Mutating an antibody Fv against a Streptomyces acyl carrier protein

The target, a Streptomyces acyl carrier protein: MTVPTVPTREEIVAQLAEILHEVAGVVPAEVTEEKSLVEELDVDSLAMAEVIVVAEERFGIELPEEEMKDMRTVLDIVIRVEKRAAS

The starting Fv: VH: QVQLVQSGAEVKKPGASVKVSCKASGYTFTFEFINWVRQAPGQGLEWMGWINLGFGKTNYAQKVQGRVTMTADTSTSTAYMDLRSLRSDDTAVYYCARQEFSGQRTLASAMDVWGQGTTVTVSS VL: DIVMTQTPLSLSVTPGQPASISCKSSQSLQYLIGFDYLYWYLQKPGQPPQLLIYEASNRASGVPDRFSGSGSGTDFTLKISRVEAEDVGIYYCMQGRNLRSTFGQGTKVEIK

Predicted starting complex, target first:
């Protein structure tokens, strides 16, 4: 029996760590909210686009393409996922 | 082989409800969307909504918002569409369709596997 | 919602001759990775729709190579190089660019 649930922040971070590992080879243990995607996790622009697309599917949400430039840290993704998942 | 098998035809009176089932087999029923699409006699395809199997999020077409509930039971690999307060213009064939999930590089929002359809007739 | 407009709505074709169907969207169907979220379906008489083309130009598994899709952005075309009897039915384009899919009106293809 499936009931719609809003993912917790902890669930969102865990899923992002898995996605970053699958798409970009990031070590999951290194993924924390404060980490810079480009500078600390070495995620390039193509990998970033793929991460966003997989996140949209995983959470059943839309993340506006124009906001990708504003996603510098893991937290930047987390807050957007939280906002869209709650809508 | 991958397939979606739907419940049988229904005849209902205006004001009643109908619940159509869609059972999946031949693949893992996980992080995909199950869409519901209907087709009135002689008309085109009309998207009704979807359920996402990840966290159970739903999205409904405006025309049926408030009258429809989409659910899924992952333990039985079955999706359901419950349409309430039926009207004669709800007479249609109702399809479920798997939206191909991309765990791969290319995102395909394609409805690649369709159920056989369930005819719902609403008449007084 | 993104509006999908098909032309023509009906097409009568001599067997073995080509057919061409146009689909136009009210907004660009490109997203993030640069491919177009445009899909073509065929609904044969008495059957559910079946996927023909995904991402504007890729044939689905088992679809004959006489079917081809082209176009980008807002203008898309499905071509059948030589129409056969089993190609009769209604063809739909669909956008999957956002999470609220929409279909074109359909193009009925008949053999004359």
């Amino acid at each position: 029996m499936t009931v719609p649930t809003v993912p917790t922040r902890e669930e969102i971070v865990a899923q992002l760590a898995e996605i970053l590992h699958e798409v970009a080879g990031v070590v999951p243990a290194e993924v924390t909210e404060e980490k810079s995607l480009v500078e600390e996790l070495d995620v390039d622009s193509l990998a970033m686009a793929e991460v966003i697309v997989v996140a949209e599917e995983r959470f059943g949400i839309e993340l506006p393409e124009e906001e990708m430039k504003d996603m510098r840290t893991v937290l930047d993704i987390v807050i957007r996922v939280e906002k869209r998942a709650a809508s | 082989q991958v397939q979606l098998v739907q419940s049988g035809a229904e005849v209902k009176k205006p004001g009643a409800s109908v619940k159509v089932s869609c059972k999946a087999s031949g693949y893992t029923f996980t992080f995909e969307f199950i869409n519901w699409v209907r087709q009135a006699p002689g008309q085109g395809l009309e998207w009704m909504g979807w359920i996402n199997l990840g966290f159970g999020k739903t999205n409904y077409a405006q025309k049926v918002q408030g009258r429809v509930t989409m659910t899924a039971d992952t333990s039985t690999s079955t999706a359901y569409m419950d349409l309430r307060s039926l009207r004669s213009d709800d007479t249609a064939v109702y399809y479920c369709a798997r939206q191909e999930f991309s765990g791969q590089r290319t995102l395909a929002s394609a409805m690649d596997v369709w159920g056989q359809g369930t005819t719902v007739t609403v008449s007084s | 919602d993104i509006v999908m407009t098909q032309t023509p709505l009906s097409l009568s074709v001599t067997p073995g001759q080509p057919a061409s169907i146009s689909c136009k969207s009210s907004q660009s169907l490109q997203y993030l990775i640069g491919f177009d979220y445009l899909y073509w379906y065929l609904q044969k008489p008495g059957q559910p729709p079946q996927l023909l083309i995904y991402e504007a130009s890729n044939r689905a598994s088992g679809v004959p190579d006489r079917f081809s899709g082209s176009g980008s952005g807002t203008d898309f075309t499905l071509k059948i190089s030589r129409v056969e009897a089993e190609d009769v039915g209604i063809y739909y384009c669909m956008q999957g660019r956002n999470l609220r899919s929409t279909f074109g009106q359909g193009t009925k293809v008949e053999i004359k």

The site centres on an acidic helix and the following loop, roughly Glu50 to Glu65, and extends to the target's N-terminus. Binder residues carry H: (heavy) or L: (light) and are numbered sequentially along each chain; unprefixed residues belong to the target. All structures and binding outcomes here are computed predictions, not measurements. Each variant is built on and compared with the reference, the best design so far.

1. H:phenylalanine 55 to serine is paired with L:leucine 99 to tyrosine. H:Phe55 rests on Pro7 and Phe59 and shares a backbone hydrogen bond with Thr5; L:Leu99 contacts Ile61 and Glu62. The variant ranks worse. No reliable pose emerges, and lost hydrophobic packing at H:55 is one possible cause.

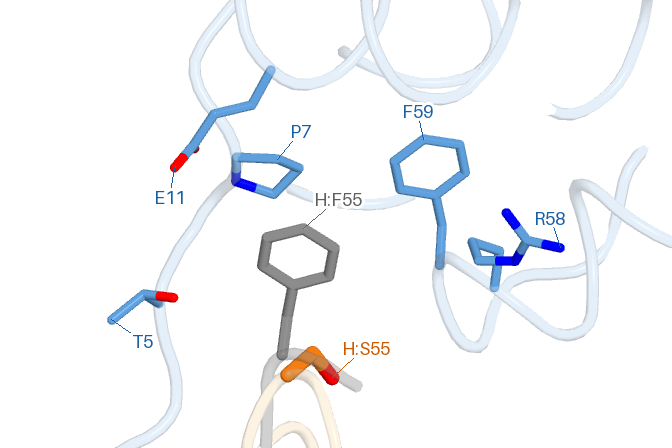
H:phenylalanine 55 to serine, overlaid on the reference pose near Pro7 and Phe59, with the old side chain gray, the new orange and target residues blue. In every panel, a dashed line is a polar contact in that particular model; a bond that most other predictions lack is treated as absent in the text.

2. The mutations are H:lysine 57 to asparagine and L:glycine 96 to arginine. The lysine contacts Ile61 and the Ser87 backbone; the glycine has no stable partner. This variant ranks better and becomes the reference. H:Asn57 hydrogen-bonds to the backbone of Phe59 and Gly60, and L:Arg96 forms a salt bridge with Glu57. Together these gains probably outweigh the loss of the Thr5 bond and H:Asn52's contacts.

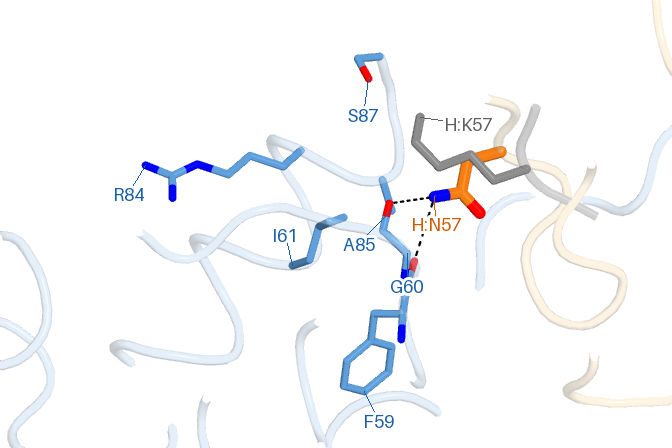
H:lysine 57 to asparagine, with Phe59, Gly60, Ile61 and Ser87.

3. H:tryptophan 50 to serine and L:tyrosine 37 to lysine replace a ring lying on Gly60 and one grazing Val53 and Glu57. The pair ranks far worse, with no dependable pose. Glycine leaves backbone exposed for a broad ring to cover, which serine presumably cannot do.

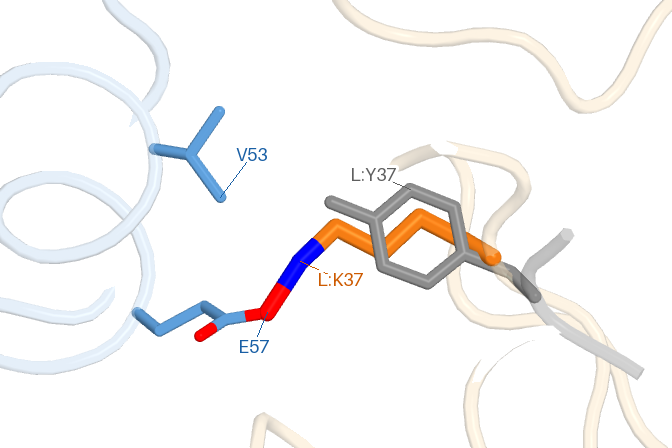
L:tyrosine 37 to lysine, near Val53 and Glu57.

4. Next come H:phenylalanine 55 to tyrosine, at Pro7 and Phe59, and H:leucine 107 to asparagine, at Val53 and Val54. The result ranks worse. Tyrosine preserves the ring's contacts, but asparagine leaves the valines and the L:Arg96 salt bridge disappears. A polar amide seems a poor match for this nonpolar patch.

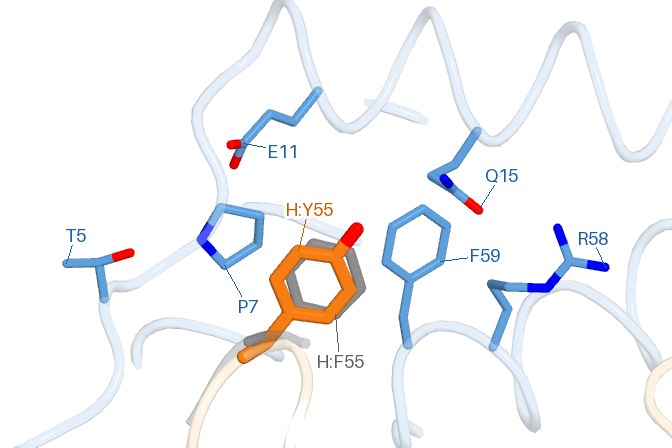
H:phenylalanine 55 to tyrosine, beside Pro7 and Phe59.

5. H:tryptophan 50 to arginine replaces the ring on Gly60, and L:leucine 32 to lysine replaces a contact with Ala49, Val53 and Glu65. This combination ranks worse. L:Lys32 gains a salt bridge with Glu56 and a bond to the Leu63 backbone, but H:Arg50 finds no lasting partner. The new polar contacts apparently do not repay lost packing on Gly60.

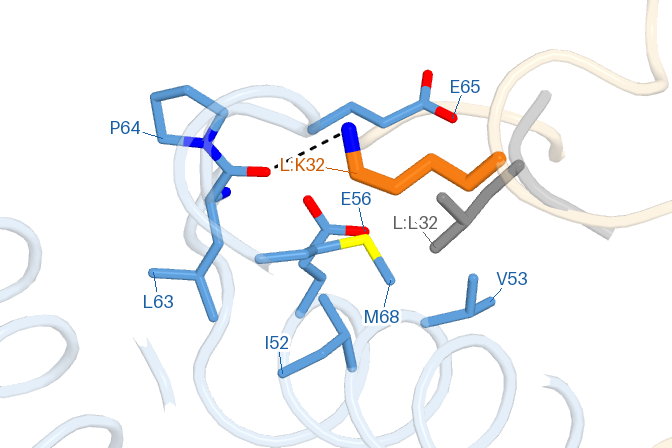
L:leucine 32 to lysine, with Val53, Glu56 and Leu63.

6. H:glycine 103 to proline accompanies H:arginine 105 to serine. The glycine skims Glu22 and Arg58, while the arginine forms a salt bridge with Glu50. The ranking is essentially unchanged, and the reference stays. Proline keeps the light contact and serine loses Glu50, suggesting that this bridge contributes little.

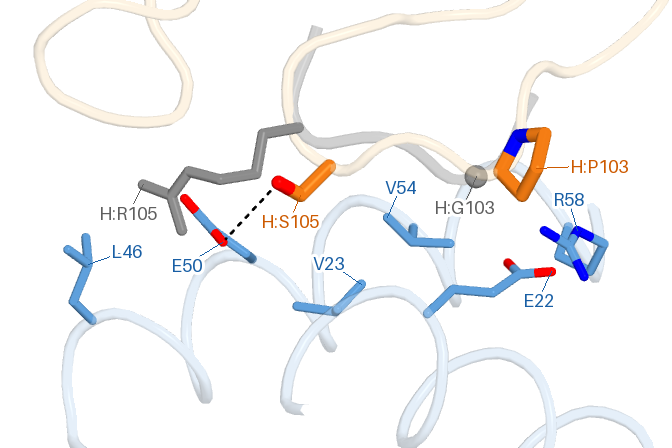
H:arginine 105 to serine and H:glycine 103 to proline, near Glu22, Glu50 and Arg58.

7. H:phenylalanine 55 to proline, at Pro7 and Phe59, joins H:glycine 103 to proline, near Glu22 and Arg58. The variant ranks far worse and cannot be placed reliably. Since H:Pro103 is tolerated in variant 6, suspicion falls on H:Pro55, which removes the aromatic ring and constrains the backbone.

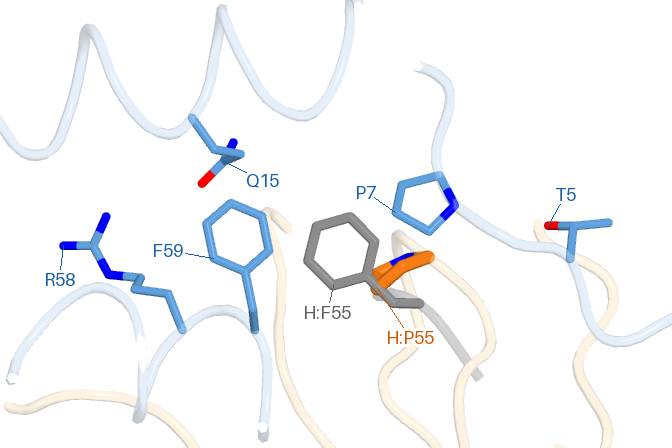
H:phenylalanine 55 to proline, with Thr5, Pro7 and Phe59.

8. This variant combines H:phenylalanine 33 to lysine, H:glutamine 99 to threonine and L:asparagine 98 to lysine. The phenylalanine lies on Gly60; the other two brush Glu57 and Glu62, respectively. It ranks better, and all three mutations enter the reference. H:Lys33 engages both the carboxylate and backbone of Glu57, L:Lys98 lies against Glu62, and H:Thr99 remains marginal. The Thr5 bond returns, while the Glu50 bridge is lost. Positive charge facing acidic residues is a plausible explanation, though no mutation is isolated.

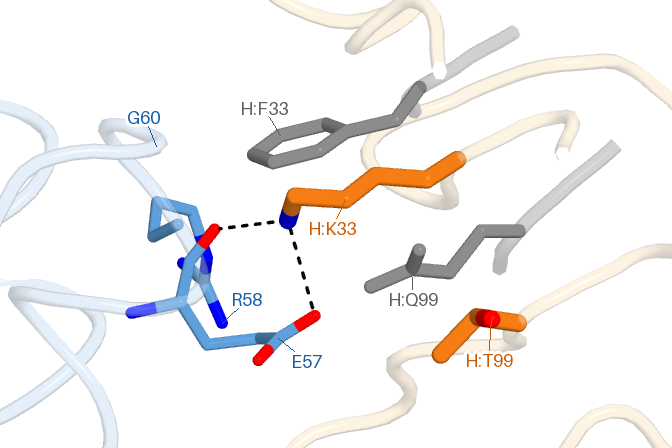
H:phenylalanine 33 to lysine and H:glutamine 99 to threonine, near Glu57 and Gly60.

9. H:glycine 54 to phenylalanine, H:serine 102 to tyrosine and H:threonine 106 to serine alter residues without persistent target contacts. Together they rank far worse. H:Phe54 reaches Gln15, H:Tyr102 stays free and H:Ser106 grazes Glu50 and Val54. The Thr5 bond breaks, perhaps because the CDR-H2 loop is disturbed.

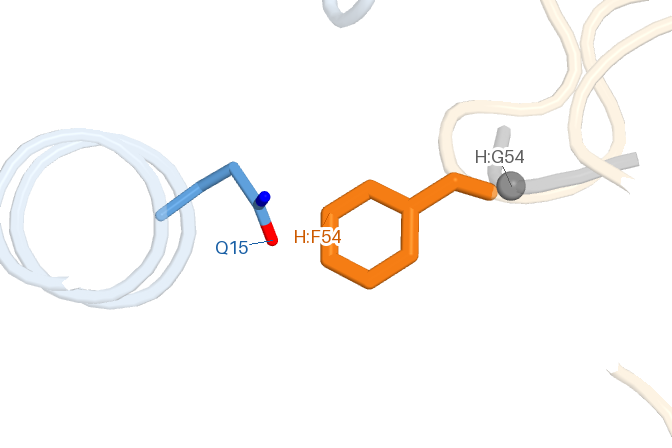
H:glycine 54 to phenylalanine, beside Gln15.

10. H:glycine 54 to phenylalanine and H:serine 102 to tyrosine, both at noncontacting positions, now appear as a pair. Again the ranking is far worse, so the H:106 mutation is not needed for the drop. H:Phe54 only brushes Gln15, and the Thr5 bond is lost along with some packing against Val54 and Ile52.

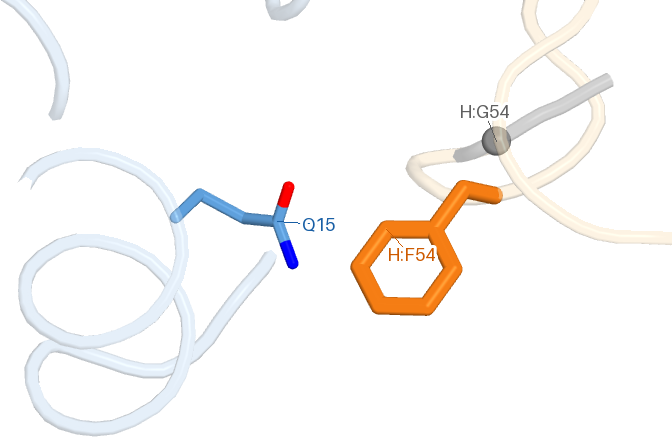
H:glycine 54 to phenylalanine, shown with Gln15.

11. Three aromatics change: H:phenylalanine 31 to tyrosine, H:tryptophan 50 to histidine and H:phenylalanine 101 to alanine. The first contacts Gln15 and Arg58, the second Gly60, and the third Val54, Glu57 and Arg58. The variant ranks far worse, and its pose is uncertain. Shrinking H:50 and H:101 likely removes useful packing, but the effects cannot be separated.

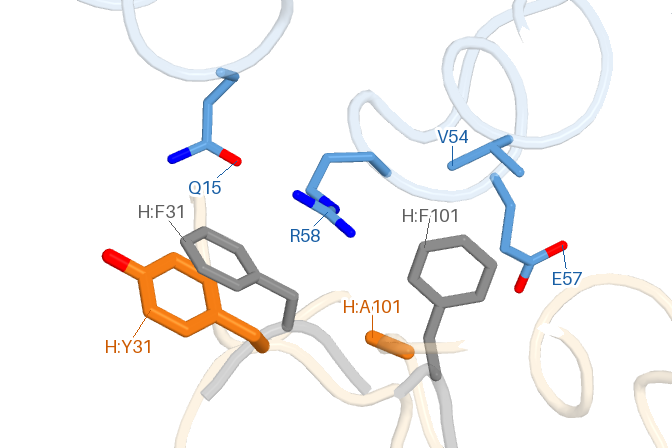
H:phenylalanine 31 to tyrosine and H:phenylalanine 101 to alanine, overlaid on the reference pose near Gln15, Val54 and Arg58.

12. H:glycine 54 to phenylalanine is paired with H:threonine 106 to serine; neither original residue holds the target. This too ranks far worse. H:Phe54 meets Gln15, but H:Phe31 leaves Arg58 and the Thr5 bond breaks. As the mutation shared with variants 9 and 10, H:Phe54 is the likely cause: the loop may need glycine's small size or flexibility.

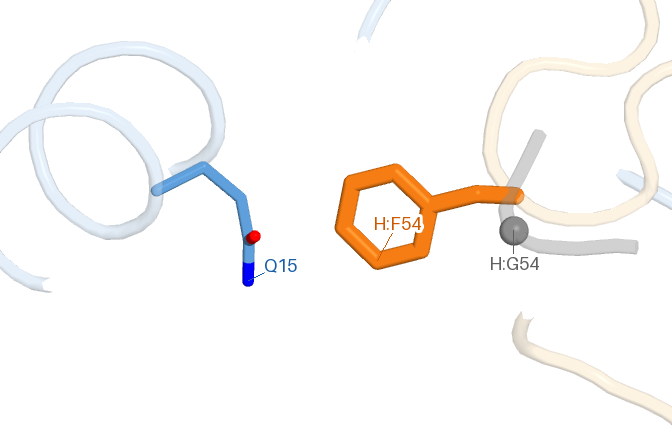
H:glycine 54 to phenylalanine, near Gln15.

13. The mutations are H:phenylalanine 31 to valine, H:alanine 108 to aspartate and L:arginine 96 to serine. The phenylalanine touches Gln15 and Arg58, the alanine has no regular partner, and the arginine pairs with Glu57. The result ranks far worse, without a trustworthy pose. Removing a positive charge and adding a negative one probably suits this acidic site poorly.

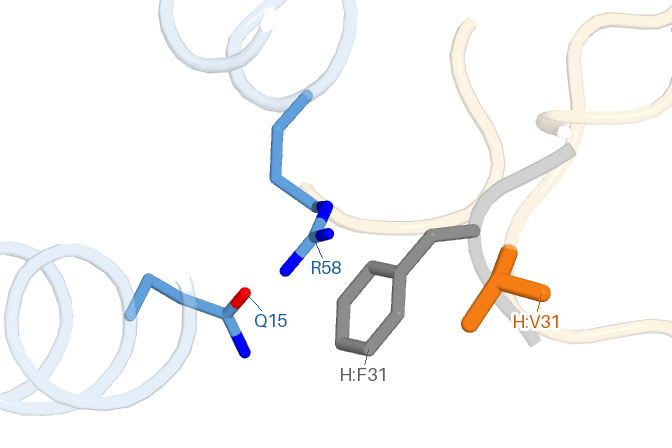
H:phenylalanine 31 to valine, with Gln15 and Arg58.

14. H:phenylalanine 55 to arginine comes with H:glycine 56 to alanine and L:tyrosine 31 to arginine. H:Phe55 holds Thr5, Pro7 and Phe59; H:Gly56 skims Thr2 and Pro4; L:Tyr31 contacts Glu65 and hydrogen-bonds to Glu56 and the Leu63 backbone. The trio ranks far worse, and no clear pose results. Added positive charge seemingly cannot replace two well-seated rings.

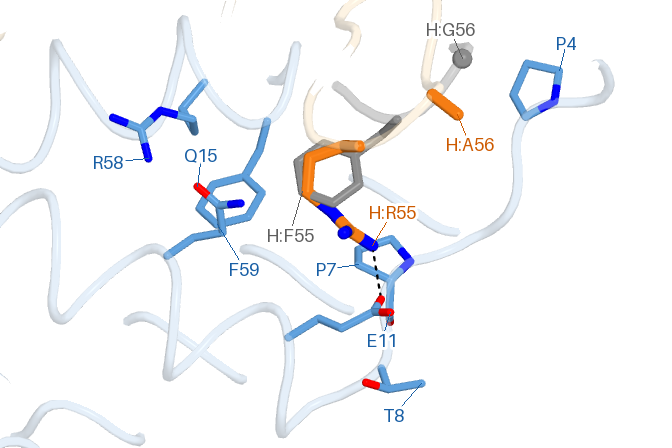
H:phenylalanine 55 to arginine and H:glycine 56 to alanine, near Pro4, Pro7 and Phe59.

15. H:phenylalanine 55 to histidine and H:glycine 56 to asparagine alter those same heavy-chain contacts, while L:tyrosine 37 to glycine removes a ring grazing Val53. This set ranks far worse. Histidine retains only Pro7, and the other new residues make no lasting contact. L:Lys98 gains a bridge to Glu56, but L:Tyr31 loses that residue and L:Leu32 loses Ile52, suggesting poorer packing by both chains.

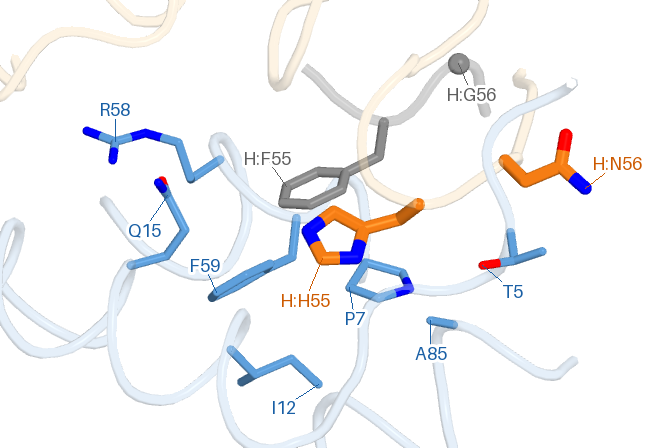
H:phenylalanine 55 to histidine and H:glycine 56 to asparagine, near Thr5, Pro7 and Phe59.

16. H:phenylalanine 31 to asparagine replaces the ring on Gln15 and Arg58, and H:glycine 56 to leucine enlarges the residue skimming Thr2 and Pro4. The pair ranks better and becomes the reference. H:Asn31 keeps Arg58, H:Leu56 lies along Met1 through Pro4, and framework H:Thr74 hydrogen-bonds to the Met1 backbone. Leucine plausibly gives the N-terminus a nonpolar surface to settle against.

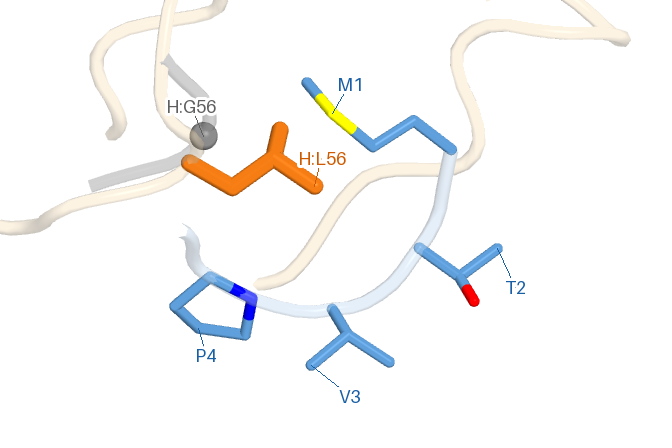
H:glycine 56 to leucine, with Met1, Thr2, Val3 and Pro4.

The best design carries the mutations of variants 2, 8 and 16. It ranks far better than the start, with moderate confidence in its predicted interface.

Its sequence: VH: QVQLVQSGAEVKKPGASVKVSCKASGYTFTNEKINWVRQAPGQGLEWMGWINLGFLNTNYAQKVQGRVTMTADTSTSTAYMDLRSLRSDDTAVYYCARTEFSGQRTLASAMDVWGQGTTVTVSS VL: DIVMTQTPLSLSVTPGQPASISCKSSQSLQYLIGFDYLYWYLQKPGQPPQLLIYEASNRASGVPDRFSGSGSGTDFTLKISRVEAEDVGIYYCMQRRKLRSTFGQGTKVEIK

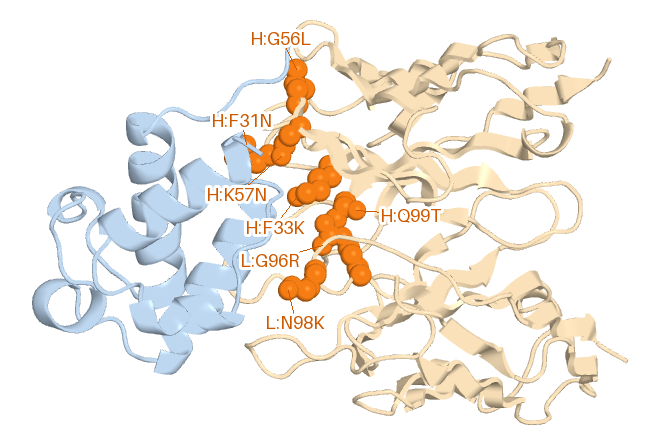
The final complex, with the target pale blue, the binder pale orange and side chains that differ from the start as orange spheres.

The predictions favor positive side chains placed at particular acids: H:Lys33 and L:Arg96 at Glu57, and L:Lys98 at Glu62. The H:Arg105 bridge to Glu50 appears dispensable. Around the target's loop, they favor an amide at H:57 for backbone hydrogen bonds, tryptophan at H:50 over Gly60, and phenylalanine at H:55 against Pro7 and Phe59. Leucine at H:56 supports the N-terminus, while the aromatic or aliphatic H:Phe101, L:Tyr31 and L:Leu32 cover the helix.

They disfavor bulk at H:54, trading the main packing residues for small or charged ones, and shifting the binder's face toward negative charge. Because every variant combines mutations, these preferences for individual positions remain inferences.